# Redesigning an antibody Fv against HPr

The target was the phosphocarrier protein HPr from Halobacteroidaceae.

Target sequence: MVTKEVKIKNQTGLHARPAALLVDVANKFESELKIIHGNKEANVKSIISLISLAIGCDDAVIIQGDGVDEEEAVAEIATIIKGKFNE

Starting Fv, with the heavy chain (HC) and light chain (LC) each numbered sequentially: VH: QVQLVQSGAEVKKPGASVKVSCKASGYTFAKYATNWVRQATGQGLEWMGGMLPLVGLSGYAQKFQGRVTMTTNTAISTAYMELSSLRSEDTAVYYCVRLPDNPDSGSSDENSGPWGQGTLVTVSS VL: QSVLTQPPSASGTPGQRVTISCSGSSSDFGRFTISWYQQLPGTAPKLLIYSNKKRASGVPDRFSGSKSGTSASLAIGGLQSEDEADYYCAALRYGDRLVFVFGGGTRLTVL

Computed backbone of the complex, before any changes:
């Protein structure tokens, strides 16, 4: 299991379009993938789960991966977030 | 008691439009994708498009872009598919089908659909 | 645009193992989740496999799915006469738009 802290930097936060991009990337990986914010967590492979976190700009989140490809998965998800979801 | 119930069979002339309804019950309609799939007699399954209402996600198969309009009324848990400029090749059974927003975390039942009972649309001159 | 290619037909004898292939035509095949459907004549399709390899409830364990590279496979072991049907792979993707595309289907004959 690996974790990485990142900050959401896109202006509108983790809304439907960024969430869909994360799901699309996460679907490449076999690992269980979560985004954690405070005492709430979301499955990165579910758009509904992600938008339910209501994460905004400048919120810090923890990306957690657990599985055979956990390191690659967490790294790629972190890269997408740091690149502001390619916006 | 999870169900998708479709409107009845239709007979149309070439050039007309058809609108098929699909009423969902037994689940929170807006949280699932509703897809439309058709099958002409003796032919394969053909995805036409789908919508996931809660997040505003949709998609249309390229073959049907410009002729198909899909809408939903979440207040009555109903999806609609309208196909315009009908041709004889559009004669088929039209199905609606529910899918979860994530197959991996969805149950077997959620991934199985349900499928609606099908609506036969016959286009004849 | 994504295209799923299946052989149009397959055959086997009772007790044999048969595989049906499903090939993607693009480098983004890995982002699709593969499912498999069985369709008996005059009936709606029935889900066999979802999430690449998970067996649907009530499906015998002689049915299995796999996905690797740009292709997926449905394997049917211990072939039975009731397995004579049409088989479809389908690919689902949630990205900037929804995609749910079917392969052309494979007619399986049990000899």
């Amino acid at each position: 299991m690996v974790t990485k802290e990142v900050k959401i930097k896109n202006q509108t936060g983790l809304h439907a379009r960024p969430a869909a991009l994360l799901v699309d990337v996460a679907n490449k990986f076999e690992s269980e993938l979560k985004i954690i914010h405070g005492n709430k967590e979301a499955n990165v492979k579910s758009i509904i789960s992600l938008i339910s976190l209501a994460i905004g700009c400048d919120d810090a989140v923890i990306i957690q991966g657990d599985g055979v490809d956990e390191e690659e998965a967490v790294a790629e998800i972190a890269t997408i977030i740091k690149g502001k979801f390619n916006e | 008691q999870v169900q998708l119930v479709q409107s009845g069979a239709e007979v149309k002339k070439p050039g007309a439009s058809v609108k098929v309804s699909c009423k969902a019950s037994g689940y929170t309609f807006a949280k699932y994708a509703t897809n439309w799939v058709r099958q002409a007699t003796g032919q394969g399954l053909e995805w036409m498009g789908g919508m996931l209402p809660l997040v505003g996600l949709s998609g249309y198969a390229q073959k049907f872009q410009g002729r198909v309009t899909m809408t939903t009324n979440t207040a009555i848990s109903t999806a609609y598919m309208e196909l315009s400029s009908l041709r004889s090749e559009d004669t088929a059974v039209y199905y609606c089908v529910r899918l979860p927003d994530n197959p991996d975390s969805g149950s077997s039942d959620e991934n199985s659909g349900p499928w609606g009972q099908g609506t036969l649309v016959t286009v004849s001159s | 645009q994504s295209v799923l290619t299946q052989p149009p037909s397959a055959s086997g004898t009772p007790g044999q193992r048969v595989t049906i292939s499903c090939s993607g035509s693009s480098s983004d095949f890995g982002r699709f989740t593969i499912s498999w459907y069985q369709q008996l004549p005059g009936t709606a399709p029935k889900l066999l496999i979802y999430s690449n390899k998970k067996r649907a409830s009530g499906v015998p364990d002689r049915f299995s799915g796999s996905k690797s590279g740009t292709s997926a496979s449905l394997a049917i072991g211990g072939l039975q006469s009731e397995d004579e049907a049409d088989y479809y792979c389908a690919a689902l993707r949630y990205g900037d738009r929804l995609v749910f595309v079917f392969g052309g289907g494979t007619r399986l004959t049990v000899l």

All structures and binding outcomes described here were predicted computationally, and none was measured.

## Step 1: HC 54 and LC 94

The predicted verdict on HC Leu54Phe + LC Tyr94Phe was essentially unchanged binding. In CDR-H2, Phe54 lay against target Ile48 just as leucine had. In CDR-L3, Tyr94 had only grazed the target helix carrying Val23 and Asn27, and phenylalanine was equally peripheral. Elsewhere, HC Leu52 reached target Ile48, while HC Asp104 lost its salt bridge to target Lys45. The starting design remained the incumbent.

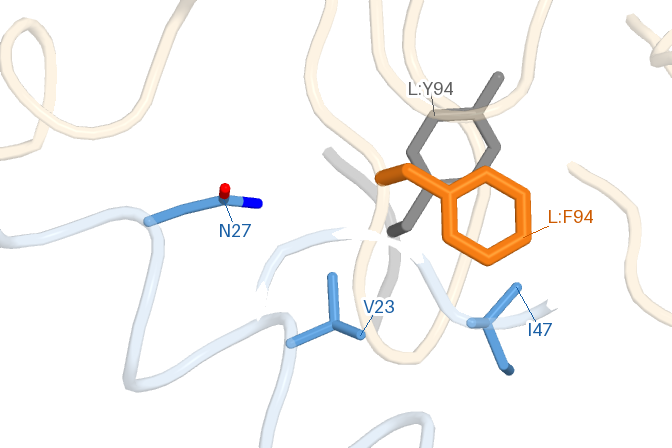
LC Tyr94Phe near target Val23, Asn27 and Ile47, with the old side chain in gray, the new one in orange and target residues in blue. Here and below, any dashes link polar atoms that lie close in one sampled model; the discussion ignores those that don't recur across predictions.

## Step 2: HC 54 and 57

Modelled binding, given HC Leu54Trp + HC Leu57Ile, stayed about level. The large indole extended the contact from target Ile48 to Ile51 and Ser52, while HC Ile57 stayed at the margin. The pose shifted, bringing HC Tyr32 onto target Ile48 and HC Val55 onto target Ala16, but CDR-H3 gave up contacts with target Lys45 and Ser46. Gains and losses may have cancelled, and neither swap was kept.

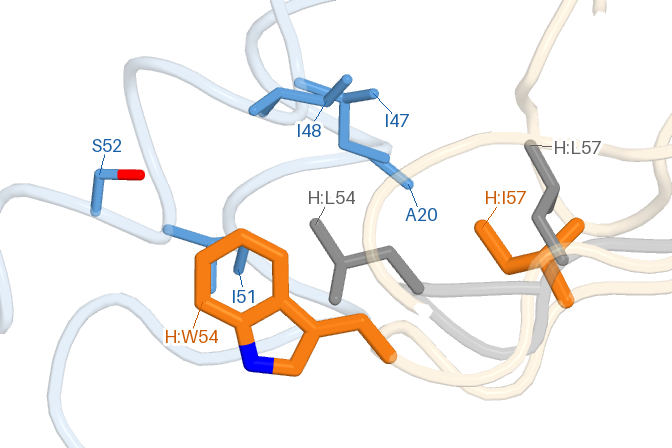
HC Leu54Trp + HC Leu57Ile beside target Ala20, Ile47, Ile48, Ile51 and Ser52.

## Step 3: HC 52 and LC 30

HC Leu52Met + LC Gly30Asp seemed to enhance predicted affinity. Neither leucine nor methionine at HC 52 held a steady contact with the target. In CDR-L1, however, a glycine that scarcely reached target Lys28 became an aspartate resting against it. An acid suits a lysine neighbour, so this was the more obvious source of the gain, although no salt bridge appeared and the swaps were not separated. Both entered the incumbent.

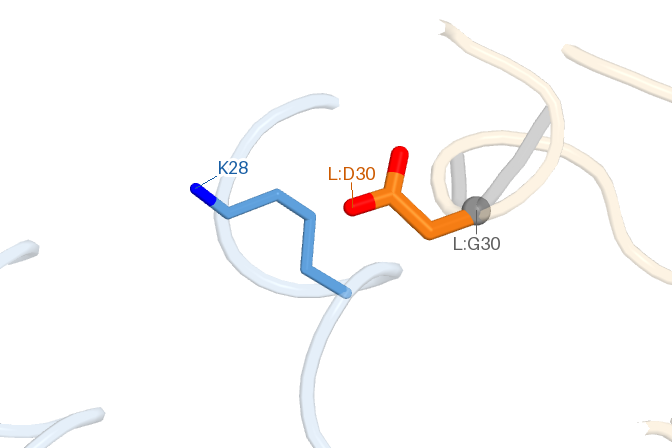
LC Gly30Asp next to target Lys28.

## Step 4: HC 57 and LC 93

The computed verdict on HC Leu57Ile + LC Arg93Val was sharply reduced binding. No reliable pose emerged, so there were no new contacts to inspect. HC Leu57 had only skimmed target Ile47, and isoleucine had been tolerated there in step 2. Suspicion therefore fell on LC 93, where the salt bridge partner of target Asp24 was replaced by a wholly nonpolar side chain. The pair was dropped.

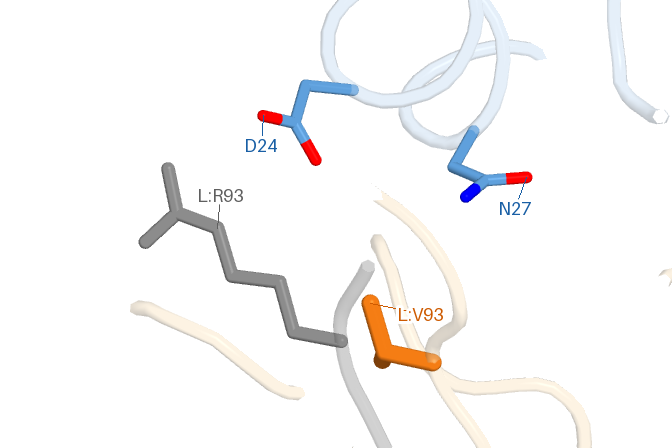
LC Arg93Val with target Asp24 and Asn27.

## Step 5: HC 101, LC 30 and LC 95

Predicted binding, given HC Asp101Tyr + LC Asp30Arg + LC Gly95Arg, dropped steeply. The model could not place this variant with confidence. In the incumbent, Asp101 of CDR-H3 hydrogen-bonded to target Ser46 and the backbone of Ile47 and Ile48, an arrangement a bulky tyrosine would struggle to copy. LC Arg30 also brought positive charge toward target Lys28, and LC Arg95 added bulk near target Ala20 and Asp24. Any of these could have hurt, and all were discarded.

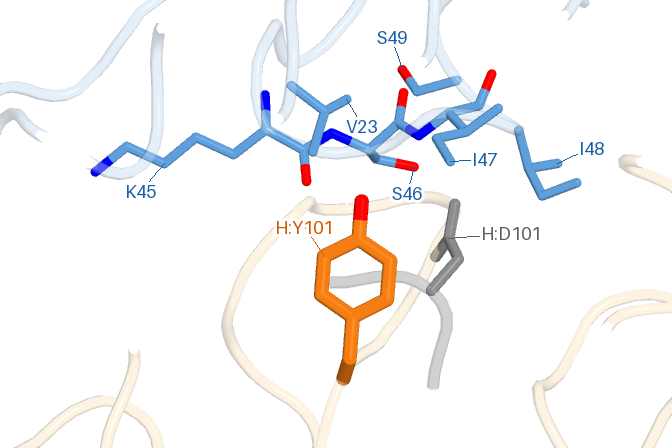
HC Asp101Tyr laid onto the earlier design's pose, near target Lys45, Ser46, Ile47, Ile48 and Ser49.

## Step 6: HC 55 and 101

HC Val55Trp + HC Asp101Gln appeared to diminish predicted affinity severely. Again there was no trustworthy pose. Glutamine can hydrogen-bond, but it is longer than aspartate and neutral, and probably a poorer partner for the backbone at the start of the target's Ile47 helix. Tryptophan may also have been too large where HC Val55 had sat against target Ile47. The incumbent stood.

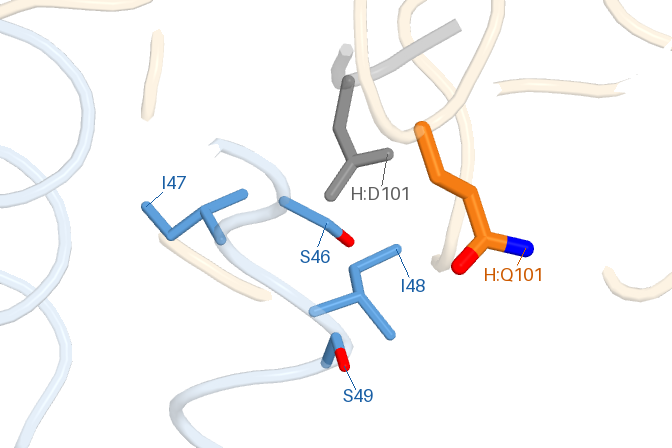
HC Asp101Gln beside target Ser46, Ile47, Ile48 and Ser49.

## Step 7: HC 102 and 104

The modelled verdict on HC Asn102Asp + HC Asp104Pro was improved binding. Both CDR-H3 positions let go of target Lys45. HC Asn102 had bonded to its backbone, whereas Asp102 bonded to target Asn43 and still leaned on Ser46. HC 104 traded its salt bridge for proline packing against target Ile48 and Ser52.

HC Tyr32, Met52 and Val55 also gained contacts with target Ile48, Ile47 and Ala16, respectively, though HC Leu54 left Ile48. Better coverage of this hydrophobic patch plausibly outweighed the lost ion pair. Both swaps were carried forward.

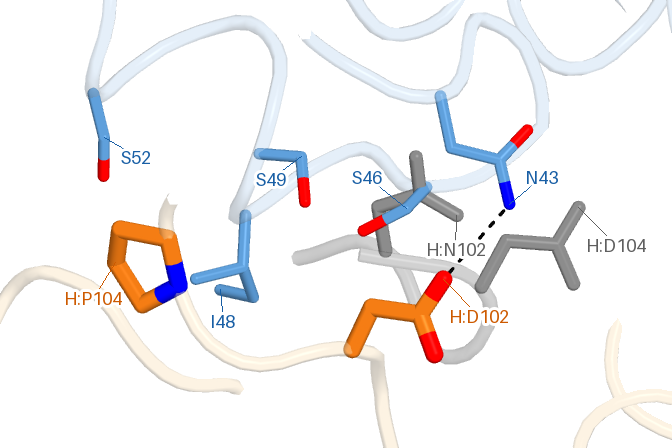
HC Asn102Asp + HC Asp104Pro, with the old binder laid onto the new pose, beside target Asn43, Ser46, Ile48 and Ser52.

## Step 8: LC 30 and 93

Computed binding, given LC Asp30Ala + LC Arg93Asn, fell. LC Asp30 was by now only brushing target Asn27 and Lys28, as did alanine, while LC Asn93 replaced the salt bridge to target Asp24 with a hydrogen bond. New contacts from HC Ser105 and LC Tyr94 did not compensate. Losing the acid near target Lys28 may have mattered, but the contacts did not settle which swap was responsible. Neither was retained.

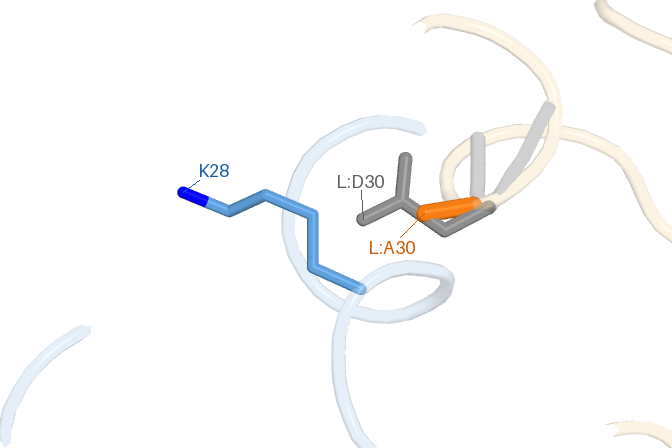
LC Asp30Ala next to target Lys28.

## Step 9: HC 31 and 101

HC Lys31Glu + HC Asp101Glu seemed to weaken predicted affinity. Position 31, in CDR-H1, was marginal to the interface with either charge. HC Glu101 still bonded to target Ser46 and touched Ile48, but lost the hydrogen bonds to the backbone of Ile47 and Ile48. Since its charge was preserved, the likely problem was an extra methylene carrying the carboxylate out of position. The incumbent was unchanged.

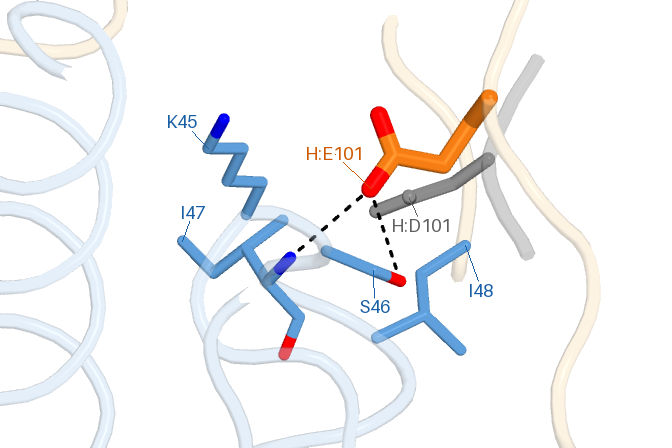
HC Asp101Glu with target Lys45, Ser46, Ile47 and Ile48.

## Step 10: HC 99, HC 103 and LC 95

The predicted verdict on HC Leu99Ala + HC Pro103Ser + LC Gly95Ala was stronger binding. The new methyl at LC 95 turned a glancing approach into packing against target Asp24. HC 99 had no stable target contact before or after, and HC 103 stayed at the fringe, so any effect of theirs was probably through the shape of CDR-H3.

In that loop, HC Asp102 gained a backbone hydrogen bond to target Asn43 and HC Pro104 packed on the same residue, while HC Asp101 lost its bond to the target Ile48 backbone. The three swaps joined the incumbent together.

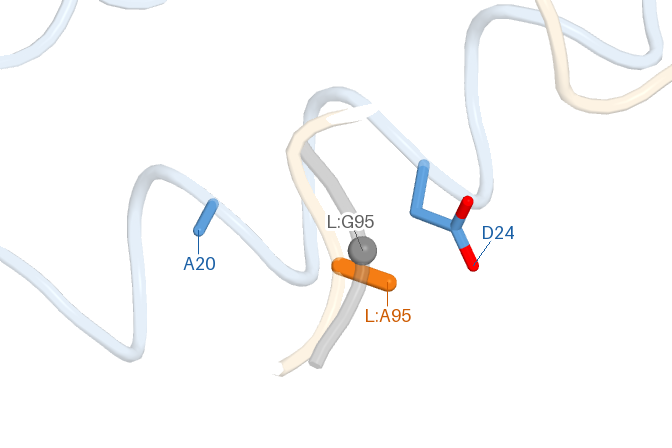
LC Gly95Ala beside target Ala20 and Asp24.

## Step 11: LC 33 and 93

Modelled binding, given LC Thr33Gly + LC Arg93Ser, rose. LC Ser93 hydrogen-bonded to target Asp24, so the arginine's salt bridge was evidently dispensable. LC 33 remained only loosely near target Asn27.

Larger changes came nearby: LC Asp30 made a backbone-to-backbone hydrogen bond with target Lys28, and LC Lys53 in CDR-L2 engaged target Glu30 through a salt bridge and a bond to its backbone. The smaller side chains may have let the LC settle closer, at the cost of CDR-H2 contacts with target Ile47 and Ile51. Both swaps were kept.

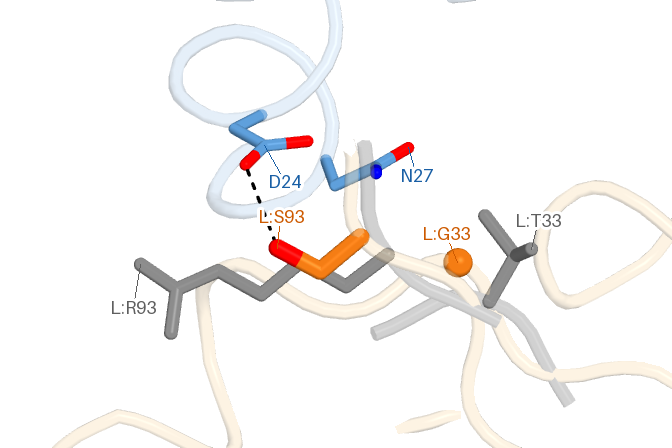
LC Arg93Ser + LC Thr33Gly with target Asp24 and Asn27.

## Step 12: LC 32 and 94

LC Phe32Tyr + LC Tyr94His appeared to cut predicted affinity drastically. The variant had no dependable pose. LC Tyr94, once peripheral, now nestled against target Ala20, Val23 and Ile47, with its backbone bonded to Asp24. A smaller, more polar histidine would probably suit that nonpolar surface less well. LC Phe32 hardly reached target Asn27, but an added hydroxyl could have disturbed CDR-L1. The pair was rejected.

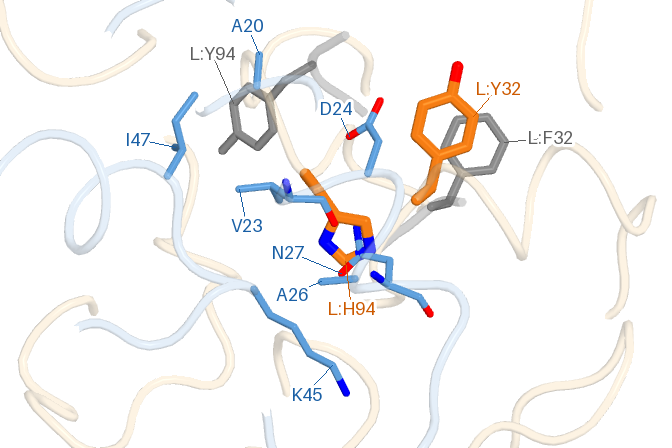
LC Tyr94His + LC Phe32Tyr laid onto the earlier design's pose, near target Ala20, Val23, Asp24, Asn27 and Ile47.

## Step 13: HC 101, LC 33 and LC 93

The computed verdict on HC Asp101Glu + LC Gly33Val + LC Ser93Arg was much weaker binding. HC Glu101 touched target Ile48 but made none of the aspartate's hydrogen bonds. LC Val33 stayed marginal. LC Arg93 restored the salt bridge to target Asp24, and LC Arg31 formed one too, yet LC Lys53 lost target Glu30 and framework LC Lys67 lost the backbone of target Asn27. Ion pairs at Asp24 apparently could not offset losses on both chains, and the incumbent held.

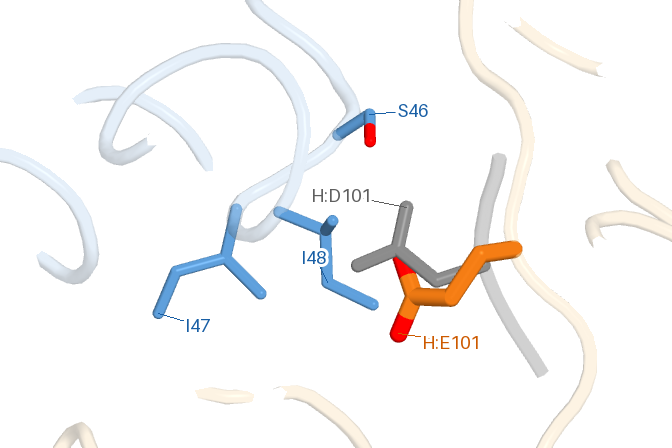
HC Asp101Glu beside target Ser46, Ile47 and Ile48.

## Step 14: LC 33 and 93

Predicted binding, given LC Gly33Asn + LC Ser93Thr, stayed roughly level. LC Asn33 only grazed target Asn27 and Lys45, and LC Thr93 sat near target Asp24 without the serine's hydrogen bond. LC Arg31 lost its backbone bond to target Asn27, and LC Ala95 its contact with target Leu21. These particular interactions thus looked expendable, and both positions seemed to tolerate modest polar residues. The swaps were not adopted.

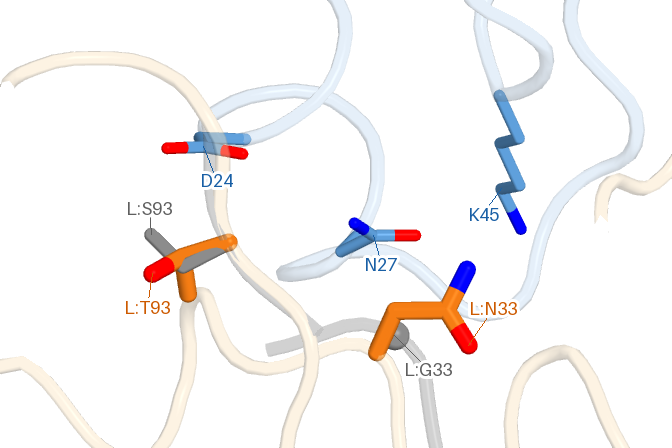
LC Ser93Thr + LC Gly33Asn near target Asp24, Asn27 and Lys45.

## Step 15: HC 102, LC 31 and LC 94

HC Asp102Glu + LC Arg31Ile + LC Tyr94Phe seemed to lower predicted affinity greatly. LC Phe94 reproduced the tyrosine's contacts. LC Ile31 kept those of the arginine and added target Lys28, but removed a positive charge beside target Asp24. HC Glu102 still bonded to target Asn43, though its longer reach put it close to the like charge of target Glu32. Electrostatics offered a plausible explanation for a loss that the largely preserved contacts did not. None of the swaps was kept.

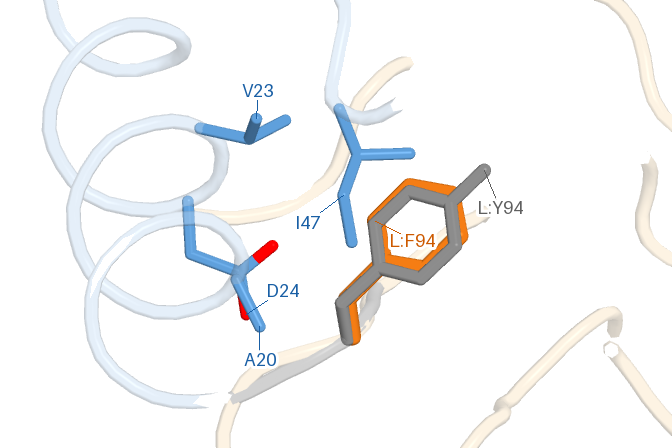
LC Tyr94Phe with target Ala20, Val23, Asp24 and Ile47.

## Step 16: HC 32 and LC 31

The modelled verdict on HC Tyr32Leu + LC Arg31Thr was greatly reduced binding. HC Leu32 still met target Ile48, but LC Thr31 had no lasting contact where arginine had engaged target Asp24 and Asn27. The pose shifted: CDR-H2 moved from target Ala16 and Ile47 toward Ile51 and Ser52, and HC Asp102 took over the hydrogen bond to target Ser46 from HC Asp101. Either swap might have unseated the Fv, and both were dropped.

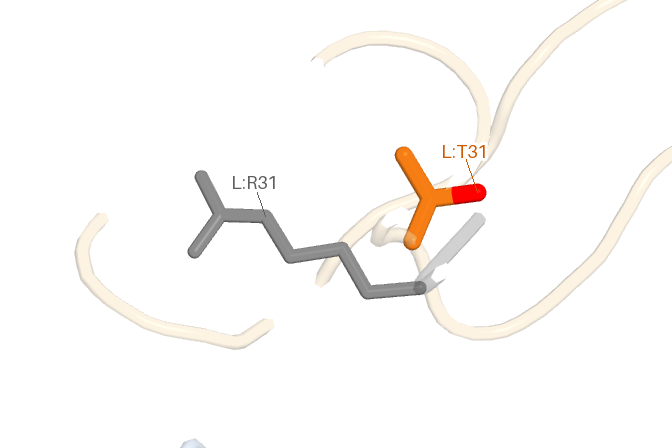
LC Arg31Thr, with the old binder laid onto the new pose and no target residue close enough to be drawn.

## The final design

The incumbent from step 11 was the best overall, with a confidently modelled interface and predicted binding far better than at the start. It carried HC Leu52Met + Leu99Ala + Asn102Asp + Pro103Ser + Asp104Pro and LC Gly30Asp + Thr33Gly + Arg93Ser + Gly95Ala.

Final sequence: VH: QVQLVQSGAEVKKPGASVKVSCKASGYTFAKYATNWVRQATGQGLEWMGGMMPLVGLSGYAQKFQGRVTMTTNTAISTAYMELSSLRSEDTAVYYCVRAPDDSPSGSSDENSGPWGQGTLVTVSS VL: QSVLTQPPSASGTPGQRVTISCSGSSSDFDRFGISWYQQLPGTAPKLLIYSNKKRASGVPDRFSGSKSGTSASLAIGGLQSEDEADYYCAALSYADRLVFVFGGGTRLTVL

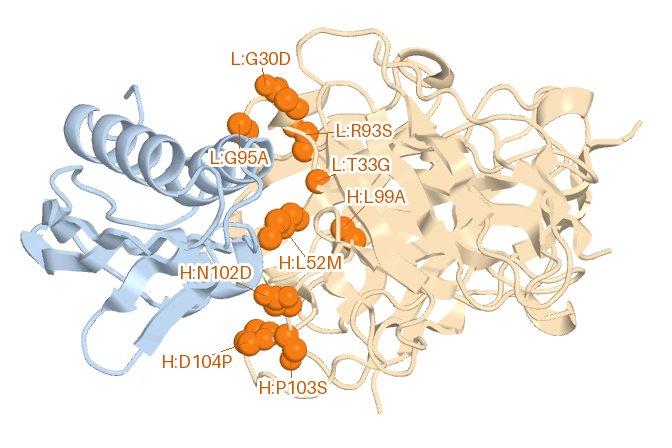
The whole final complex, with the target in pale blue, the binder in pale orange and side chains that differ from the start as orange spheres.

## What this target wants

The predictions favored aspartate at HC 101, bonding to target Ser46 and the backbone of Ile47 and Ile48. Every variant replacing it fared worse, even with glutamate, although each carried other swaps. Beside it, they favored another short acid at HC 102 for target Asn43. HC Tyr32, Met52 and Val55 supplied nonpolar cover for target Ala16, Ile47, Ile48 and Ile51, while larger rings at HC 54 brought no evident gain.

On the LC, they favored a large aromatic at 94 against target Ala20, Val23 and Ile47, alanine at 95, and a small polar residue at 93 facing target Asp24. Asp30 suited target Lys28, Arg31 lay along target Asp24 and Asn27, and Lys53 and Lys67 reached target Glu30 and Asn27, with glycine at 33 perhaps leaving room.

The predictions argued against lengthening either CDR-H3 aspartate, removing LC Arg31, or placing valine at LC 93 or histidine at LC 94, though all were tested in combinations. They also gave little reason to protect every salt bridge, since those from HC 104 and LC 93 were both surrendered as modelled binding improved.